# A nanobody against a DnaB-like helicase domain

The starting design is a nanobody that sits against a largely helical patch of its target, a DNA helicase DnaB-like N-terminal domain-containing protein from an Acidobacteriota bacterium. All structures and binding outcomes here are computed rather than measured.

Target sequence: MKNRNSEIENRNWNDPSHIVETERRVLRALCQGTPQGAVRATARDVLQAYRWREPVHQVVFDVVLNIPTDLAELVRSQLPARLTRRGFPDVDIDDFFKPHQLSKGEAERLMRELRDQRSEVYTERRRS

Starting design: EVQLVESGGGVVQPGGSLRLSCAASGFTISMDIMYWYRQAAGIERELIASITPDGTTSYVDSVKGRFTISRDNSENTMYLQMNSLRAEDTGLYYCTAVLLIGPRPYGIEKDYWGQGTLVTVSS

The two are predicted to dock like this:
């Protein structure tokens, strides 16, 4: 039987659509939590310097971390207002509340993969 | 200067009702996200209710159905109607506002707090 984690790890990180989809999955876990609990502490630690490829994703990340609750219903109720006052009234909120199927460990691993992939690209661009 | 002043706390018997007020100055409450928190002795502050600029309200389960958050934009005042009060509702009640400071979309969200108003539910 093939190892599903190995297949995920071998995805093409050079593909911008794969990166954007991975960002979306991480944001869904951040907005909703996981069956094993919230992932905000890890997100603050791992993604604080991460530059999100989609500008909307960056704004959602910044906003969600400042909502003073982990409860998905309360996060969903406040996210539209916080985005609207920043000038983003047309964000598809429902997209970030679609079922995500990630465990806490899987969500945290994706966060580290986003961080690490971005760091490697940045380091490579700085080489003369 | 941003200020929030709570009032309406007092002593009430179990099953009774109280209405708390949060008078705001220095900003317009209809433009910002507002919360009620409470703090019992020896416990961290607990978020209990919120209201957004568009009027969407949310509550934690322990107060849902008993407490109602509202606001009067003409008086620049937020309210918490507390019904069916229980001994465990005893505590210091704070209102807060979260303002966006700076130009959009890059502003910083900043929390402002009132001094609190004491609610005591005792027989």
């Amino acid at each position: 039987m093939k190892n599903r984690n190995s297949e995920i790890e071998n995805r093409n990180w050079n593909d911008p659509s794969h990166i954007v989809e991975t960002e979306r999955r991480v944001l869904r876990a951040l907005c909703q939590g996981t069956p094993q609990g919230a992932v905000r502490a890890t997100a603050r630690d791992v993604l604080q310097a991460y530059r999100w490829r989609e500008p909307v994703h960056q704004v959602v990340f910044d906003v969600v971390l400042n909502i003073p609750t982990d409860l998905a219903e309360l996060v969903r109720s406040q996210l539209p207002a916080r985005l609207t006052r920043r000038g983003f009234p047309d964000v598809d909120i429902d997209d970030f509340f679609k079922p995500h199927q990630l465990s806490k460990g899987e969500a945290e691993r994706l966060m580290r993969e986003l961080r690490d992939q971005r760091s490697e690209v940045y380091t490579e661009r700085r080489r003369s | 200067e941003v200020q929030l002043v709570e009032s309406g706390g007092g002593v009430v018997q179990p099953g009774g009702s109280l209405r708390l007020s949060c008078a705001a100055s220095g900003f317009t409450i209809s433009m910002d996200i507002m919360y009620w928190y409470r703090q019992a002795a020896g416990i961290e502050r607990e978020l209990i209710a919120s209201i957004t600029p568009d009027g969407t309200t949310s509550y934690v389960d322990s107060v849902k159905g008993r407490f109602t958050i509202s606001r009067d934009n003409s008086e620049n005042t937020m309210y918490l109607q507390m019904n069916s009060l229980r001994a465990e509702d005893t505590g210091l009640y704070y209102c807060t506002a979260v303002l966006l400071i700076g130009p959009r979309p890059y502003g910083i969200e900043k929390d402002y707090w009132g001094q609190g108003t004491l609610v005591t539910v005792s027989s």

Numbering is sequential along each chain, not by an antibody scheme. The binder's CDR3 loop meets target R82, R85 and R86, while CDR1 reaches target P68, Q78, R82 and R85. CDR2 lies against target S77 and A81, and framework K64 pairs with target E73.

Each mutant is compared with the template, the best design so far, from which it is made. Residues belong to the binder unless marked as the target's.

## The CDR2 edge and the CDR3 loop

How would you describe the impact of S58->R on binding?

Result: Strongly negative, the prediction says. S58 hydrogen-bonds to target S77, and with arginine there the binder cannot be placed reliably. An added positive charge may suit this arginine-rich target poorly.

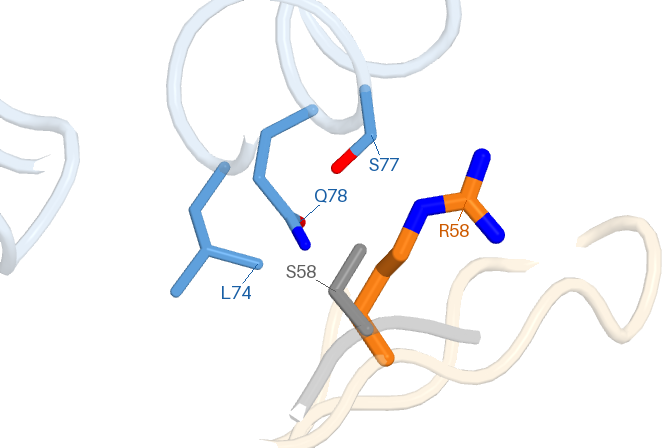
S58->R beside target L74, S77 and Q78, with the old side chain gray, the new one orange and target residues blue. Throughout, dashed lines are the polar contacts of just the one model drawn; the text goes by what most predictions agree on, which may be fewer bonds.

What does S58->T/L100->A do to binding?

Result: It is predicted to weaken binding greatly. Threonine keeps a hydroxyl, but alanine lacks most of the carbon surface that L100 lays against target R85 and R86. No dependable complex emerges, and either mutation could be responsible.

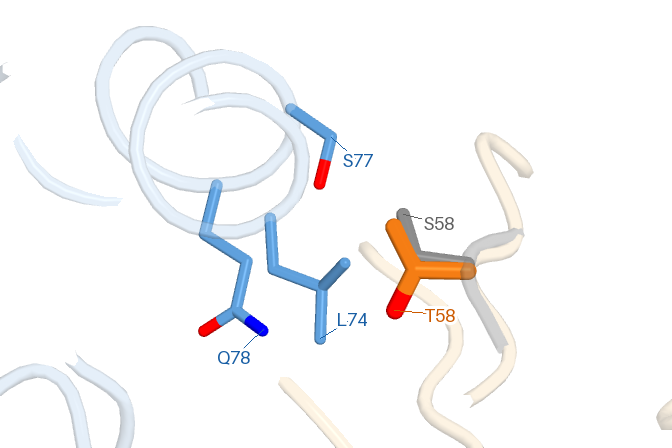
S58->T laid onto the template's pose, near target L74, S77 and Q78.

Would L100->T/G107->V be preferred over the template for engaging the target?

Result: No, the template is expected to bind far better. Threonine shortens the side chain resting on target R85 and R86, and valine may strain the backbone where G107 hydrogen-bonds to target R86. The mutant's own contacts are uncertain.

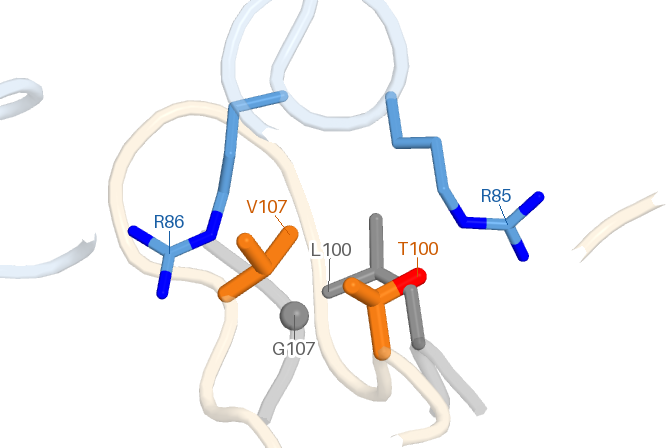
L100->T/G107->V with target R85 and R86.

## CDR1 and its neighbouring loops

Does Y35->W/L100->P gain or lose affinity for the target?

Result: It loses a great deal of predicted affinity. Y35 lies against target P68 and hydrogen-bonds to target Q78 and R82. Tryptophan is bulkier and lacks the hydroxyl, while proline may distort CDR3, but the modelled complex is too uncertain to confirm either idea.

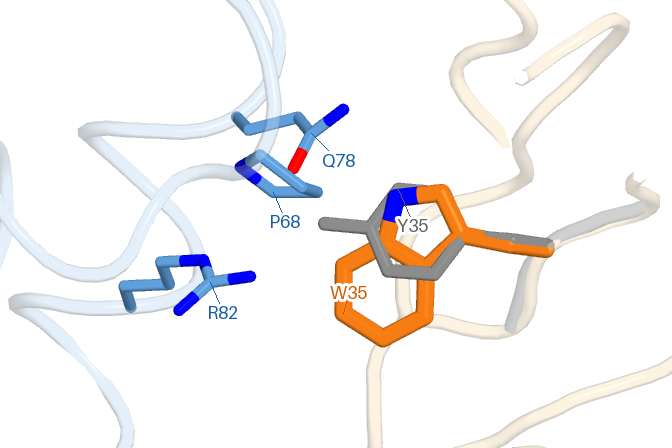
Y35->W laid onto the template's pose, near target P68, Q78 and R82.

How would you characterise the effect of P103->G?

Result: Unfavourable: predicted binding suffers. P103 has no consistent contact with the target and the mutant's placement is unclear, so contacts do not explain this. Proline's rigidity may help hold CDR3 in shape.

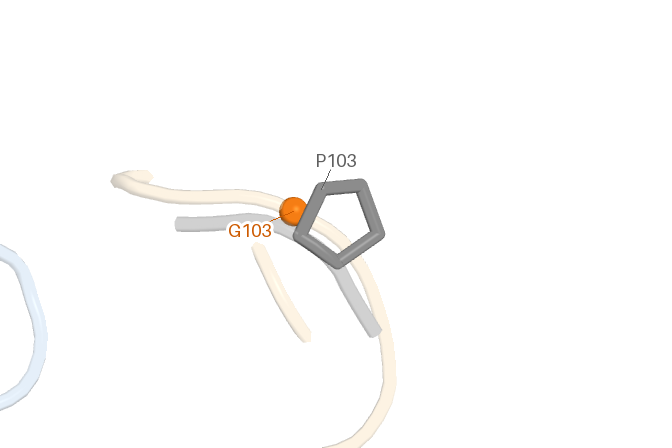
P103->G, with no target residue near enough to draw.

Does M31->D/S58->A raise, lower or preserve binding?

Result: It raises predicted binding, and both mutations enter the template. Position 31 makes no lasting contact before or after, while A58 gives up the hydrogen bond to target S77 and only grazes target L74 and S77. The contacts leave the gain unexplained, though added negative charge may complement the target's arginines.

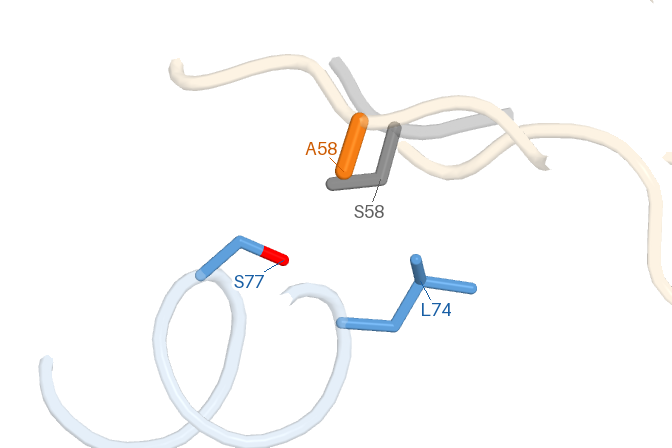
S58->A beside target L74 and S77.

What is the impact of I33->K on binding?

Result: Very negative, most likely. I33 rests against target A81, R82 and R85, whereas the mutant finds no convincing fit. Lysine would bring a positive charge beside those arginines, where repulsion is plausible.

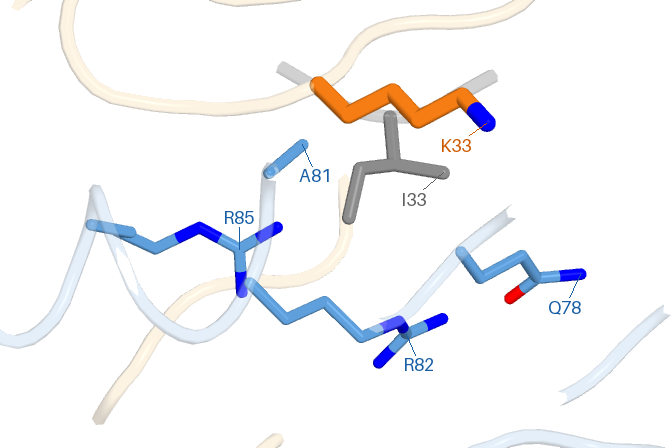
I33->K among target Q78, A81, R82 and R85.

What does I33->K/E109->W do to binding?

Result: It sharply weakens computed binding. Besides replacing I33, it removes E109's salt bridges to target R82 and R85 and its hydrogen bond to target N66. No clear binding mode remains, but lysine alone is already so damaging that tryptophan's share is unknown.

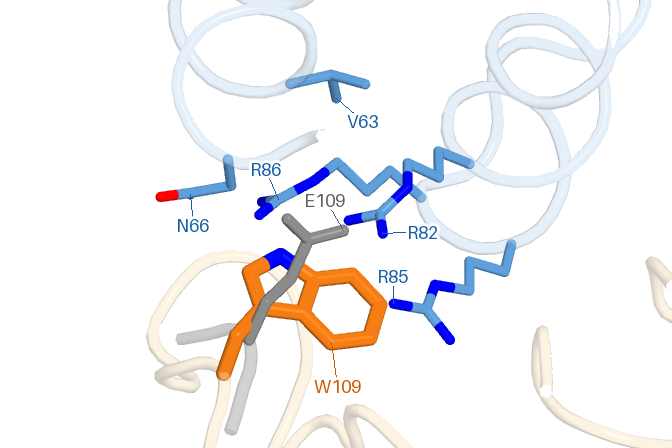
E109->W laid onto the template's pose, near target V63, N66, R82, R85 and R86.

Would Y35->I/G107->Y be preferred over the template?

Result: No, the template is predicted to bind better. I35 only brushes target P68, Q78 and R82, without tyrosine's hydrogen bonds. Y107 loses glycine's backbone bond to target R86, and R104 lets go of target R85. Lost polar contacts in either loop could account for the drop.

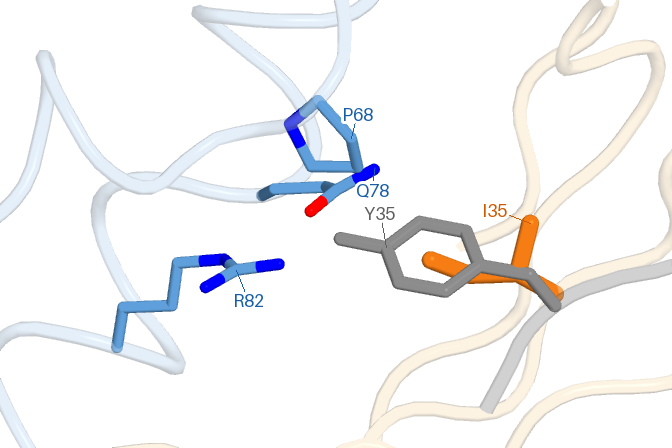
Y35->I beside target P68, Q78 and R82.

Does P53->W/L100->D gain or lose affinity?

Result: It loses heavily in modelled affinity. P53 just skims target A81, L100 covers target R85 and R86, and the mutant's contacts cannot be trusted. Tryptophan may crowd CDR2, or aspartate's charge may be a poor substitute for leucine's packing.

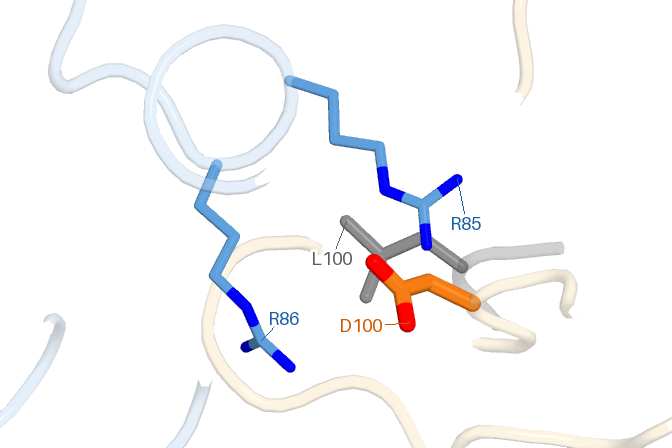
L100->D laid onto the template's pose, near target R85 and R86.

## Around target Q78

How would you characterise the effect of Y35->D?

Result: Favourable: predicted binding improves, and D35 joins the template. Aspartate keeps a hydrogen bond to target Q78 while giving up tyrosine's contacts with target P68 and R82. I33 now reaches target Q78, L47 shifts from target T69 to L74, and E109 adds packing against target R85. The smaller, acidic side chain may let its neighbours settle against this basic surface.

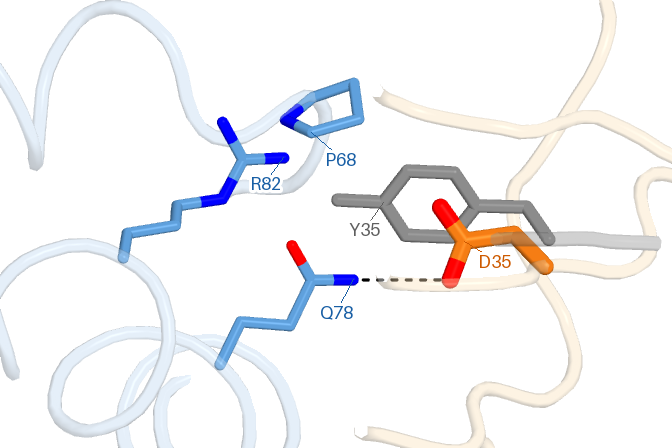
Y35->D beside target P68, Q78 and R82.

Does S50->L raise, lower or preserve binding?

Result: It lowers predicted binding. Leucine presses against target L74 and Q78, but both position 50 and D35 lose their hydrogen bonds to that glutamine. Its amide seems better served by small polar partners.

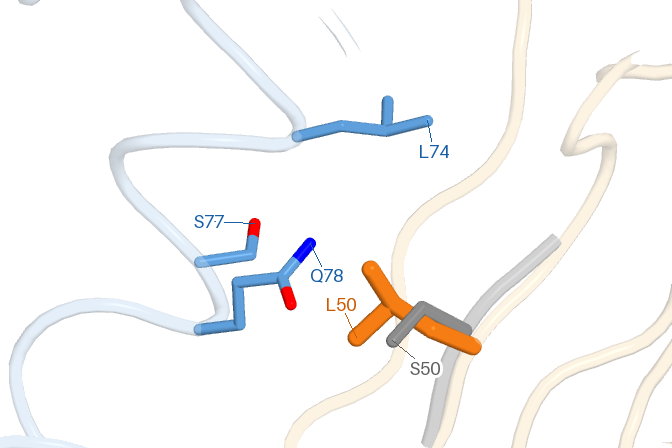
S50->L beside target L74, S77 and Q78.

## The flanks at target L74 and R86

How would you describe the impact of A58->Y/L100->F on binding?

Result: Positive, according to the prediction, and this mutant becomes the template. A58 touches only target L74, whereas Y58 also reaches target E73. F100 keeps leucine's contacts with target R85 and R86, although P105 and E109 lose packing against target F88 and R85, respectively. Flat rings may cover these long side chains well, but neither mutation can be credited alone.

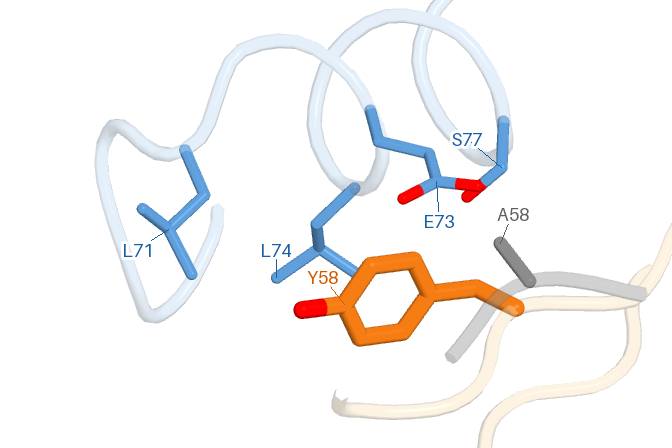
A58->Y beside target L71, E73, L74 and S77.

What does T52->L/R104->W do to binding?

Result: It is expected to weaken binding severely. T52 sits against target A81, while R104 lies along target R85 and R86 and hydrogen-bonds to the former's backbone. The bulkier replacements may disturb either site, though the mutant's position is unresolved.

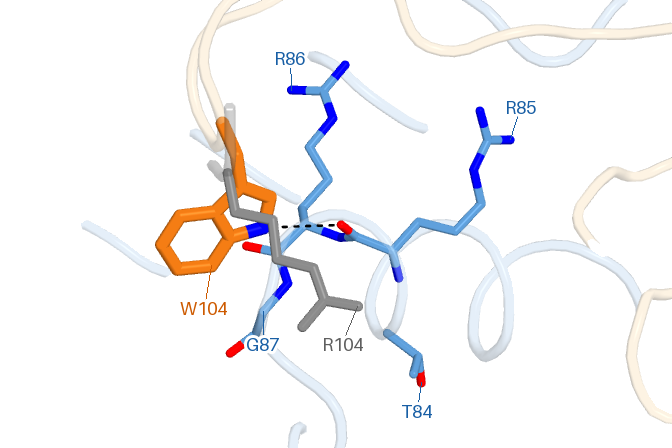
R104->W beside target T84, R85, R86 and G87.

Would T52->G/F100->Q be preferred over the template?

Result: No, the template binds far better in the prediction. Glycine removes the side chain touching target A81, and glutamine replaces the ring covering target R85 and R86. Lost packing is a plausible cause, with no reliable structure to confirm it.

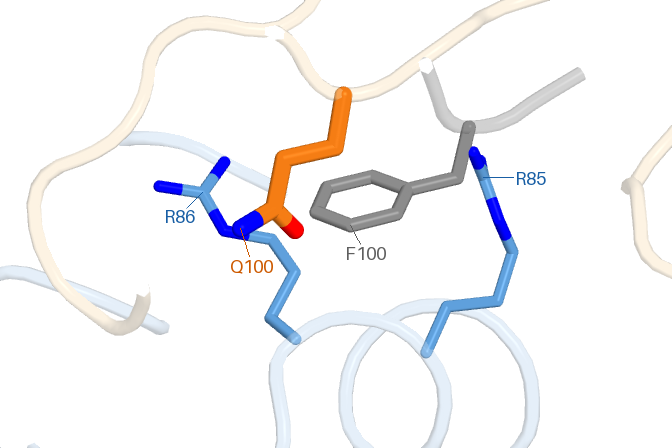
F100->Q beside target R85 and R86.

Does P105->D gain or lose affinity?

Result: It loses much of its computed affinity. P105 nestles against target R86 and shares a backbone hydrogen bond with it, while the mutant has no well-defined placement. Proline's shape seems to matter more here than an opposite charge.

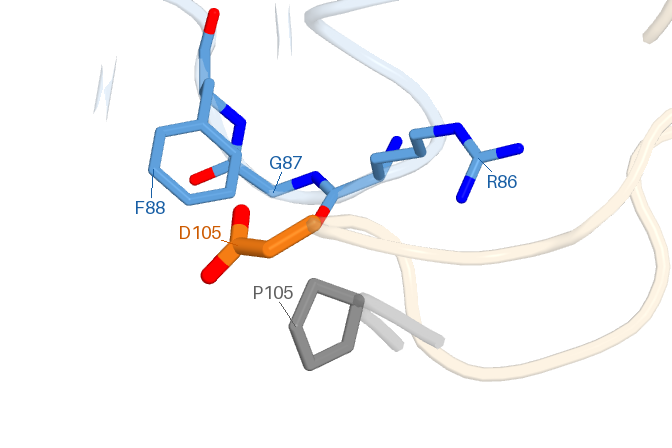
P105->D laid onto the template's pose, near target R86, G87 and F88.

How would you characterise the effect of V98->L/F100->P?

Result: Very unfavourable: predicted binding suffers badly. V98 makes a backbone hydrogen bond to target R85, which F100 also covers. Proline removes the aromatic ring and may bend this stretch, and leucine adds bulk, but the resulting contacts are unknown.

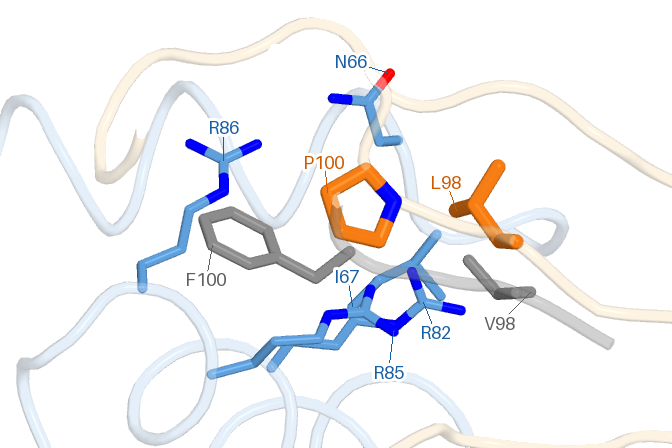
V98->L/F100->P with target N66, I67, R82, R85 and R86.

Does T52->L/Y58->L raise, lower or preserve binding?

Result: It lowers predicted binding greatly. L52 still meets target A81, but position 58 trades target E73 and L74 for S77 and Q78. I33 moves from target Q78 and A81 to R85, and D35 loses its hydrogen bond to target Q78, suggesting that the binder shifts into a poorer fit.

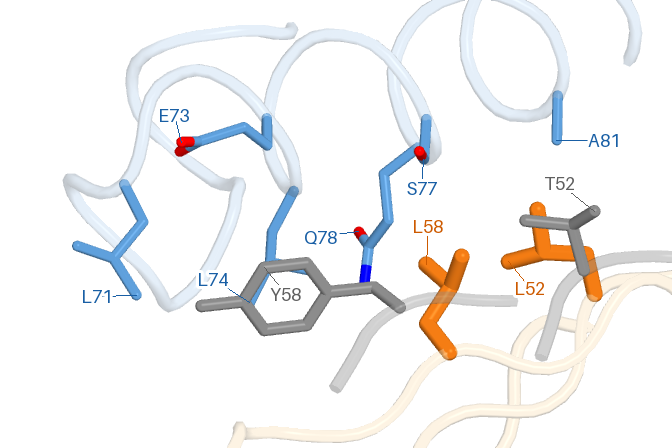
T52->L/Y58->L with target L71, E73, L74, S77, Q78 and A81.

## The whole interface

The best design carries M31->D/Y35->D/S58->Y/L100->F relative to the start. It is predicted to bind far better than the starting design, with moderate confidence in the modelled interface.

Final design: EVQLVESGGGVVQPGGSLRLSCAASGFTISDDIMDWYRQAAGIERELIASITPDGTTYYVDSVKGRFTISRDNSENTMYLQMNSLRAEDTGLYYCTAVLFIGPRPYGIEKDYWGQGTLVTVSS

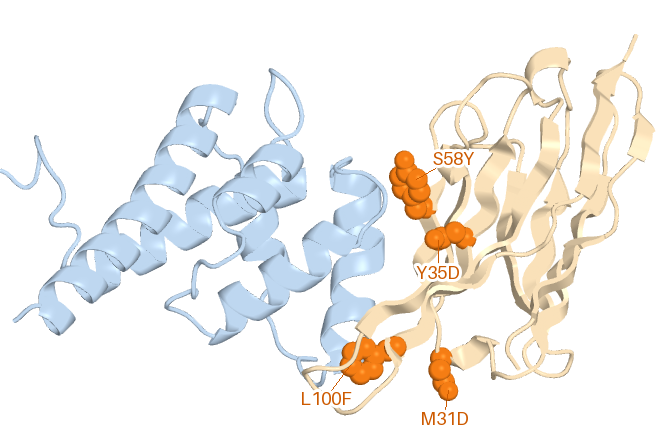
The final complex, with the target pale blue, the binder pale orange and side chains that differ from the start as orange spheres.

Around target R82, R85 and R86, the predictions favour acidic partners together with nonpolar packing. D32 and E109 supply salt bridges, while I33 and a large hydrophobic residue at 100 lie against the arginines. V98, R104, P105 and G107 add hydrogen bonds involving backbone atoms, and the prolines at 103 and 105 appear worth keeping.

At target Q78, the predictions favour small hydrogen-bonding side chains, D35 and S50. Nearby, T52 rests on target A81, Y58 spans target E73 and L74, and framework L47 and K64 add packing and a salt bridge.

The predictions argue against positive charge at 33 or 58, leucine at 50 and aspartate at 105. Small, polar or proline residues at 100, and replacements of T52 or G107, also fare poorly, although each appears only alongside another mutation.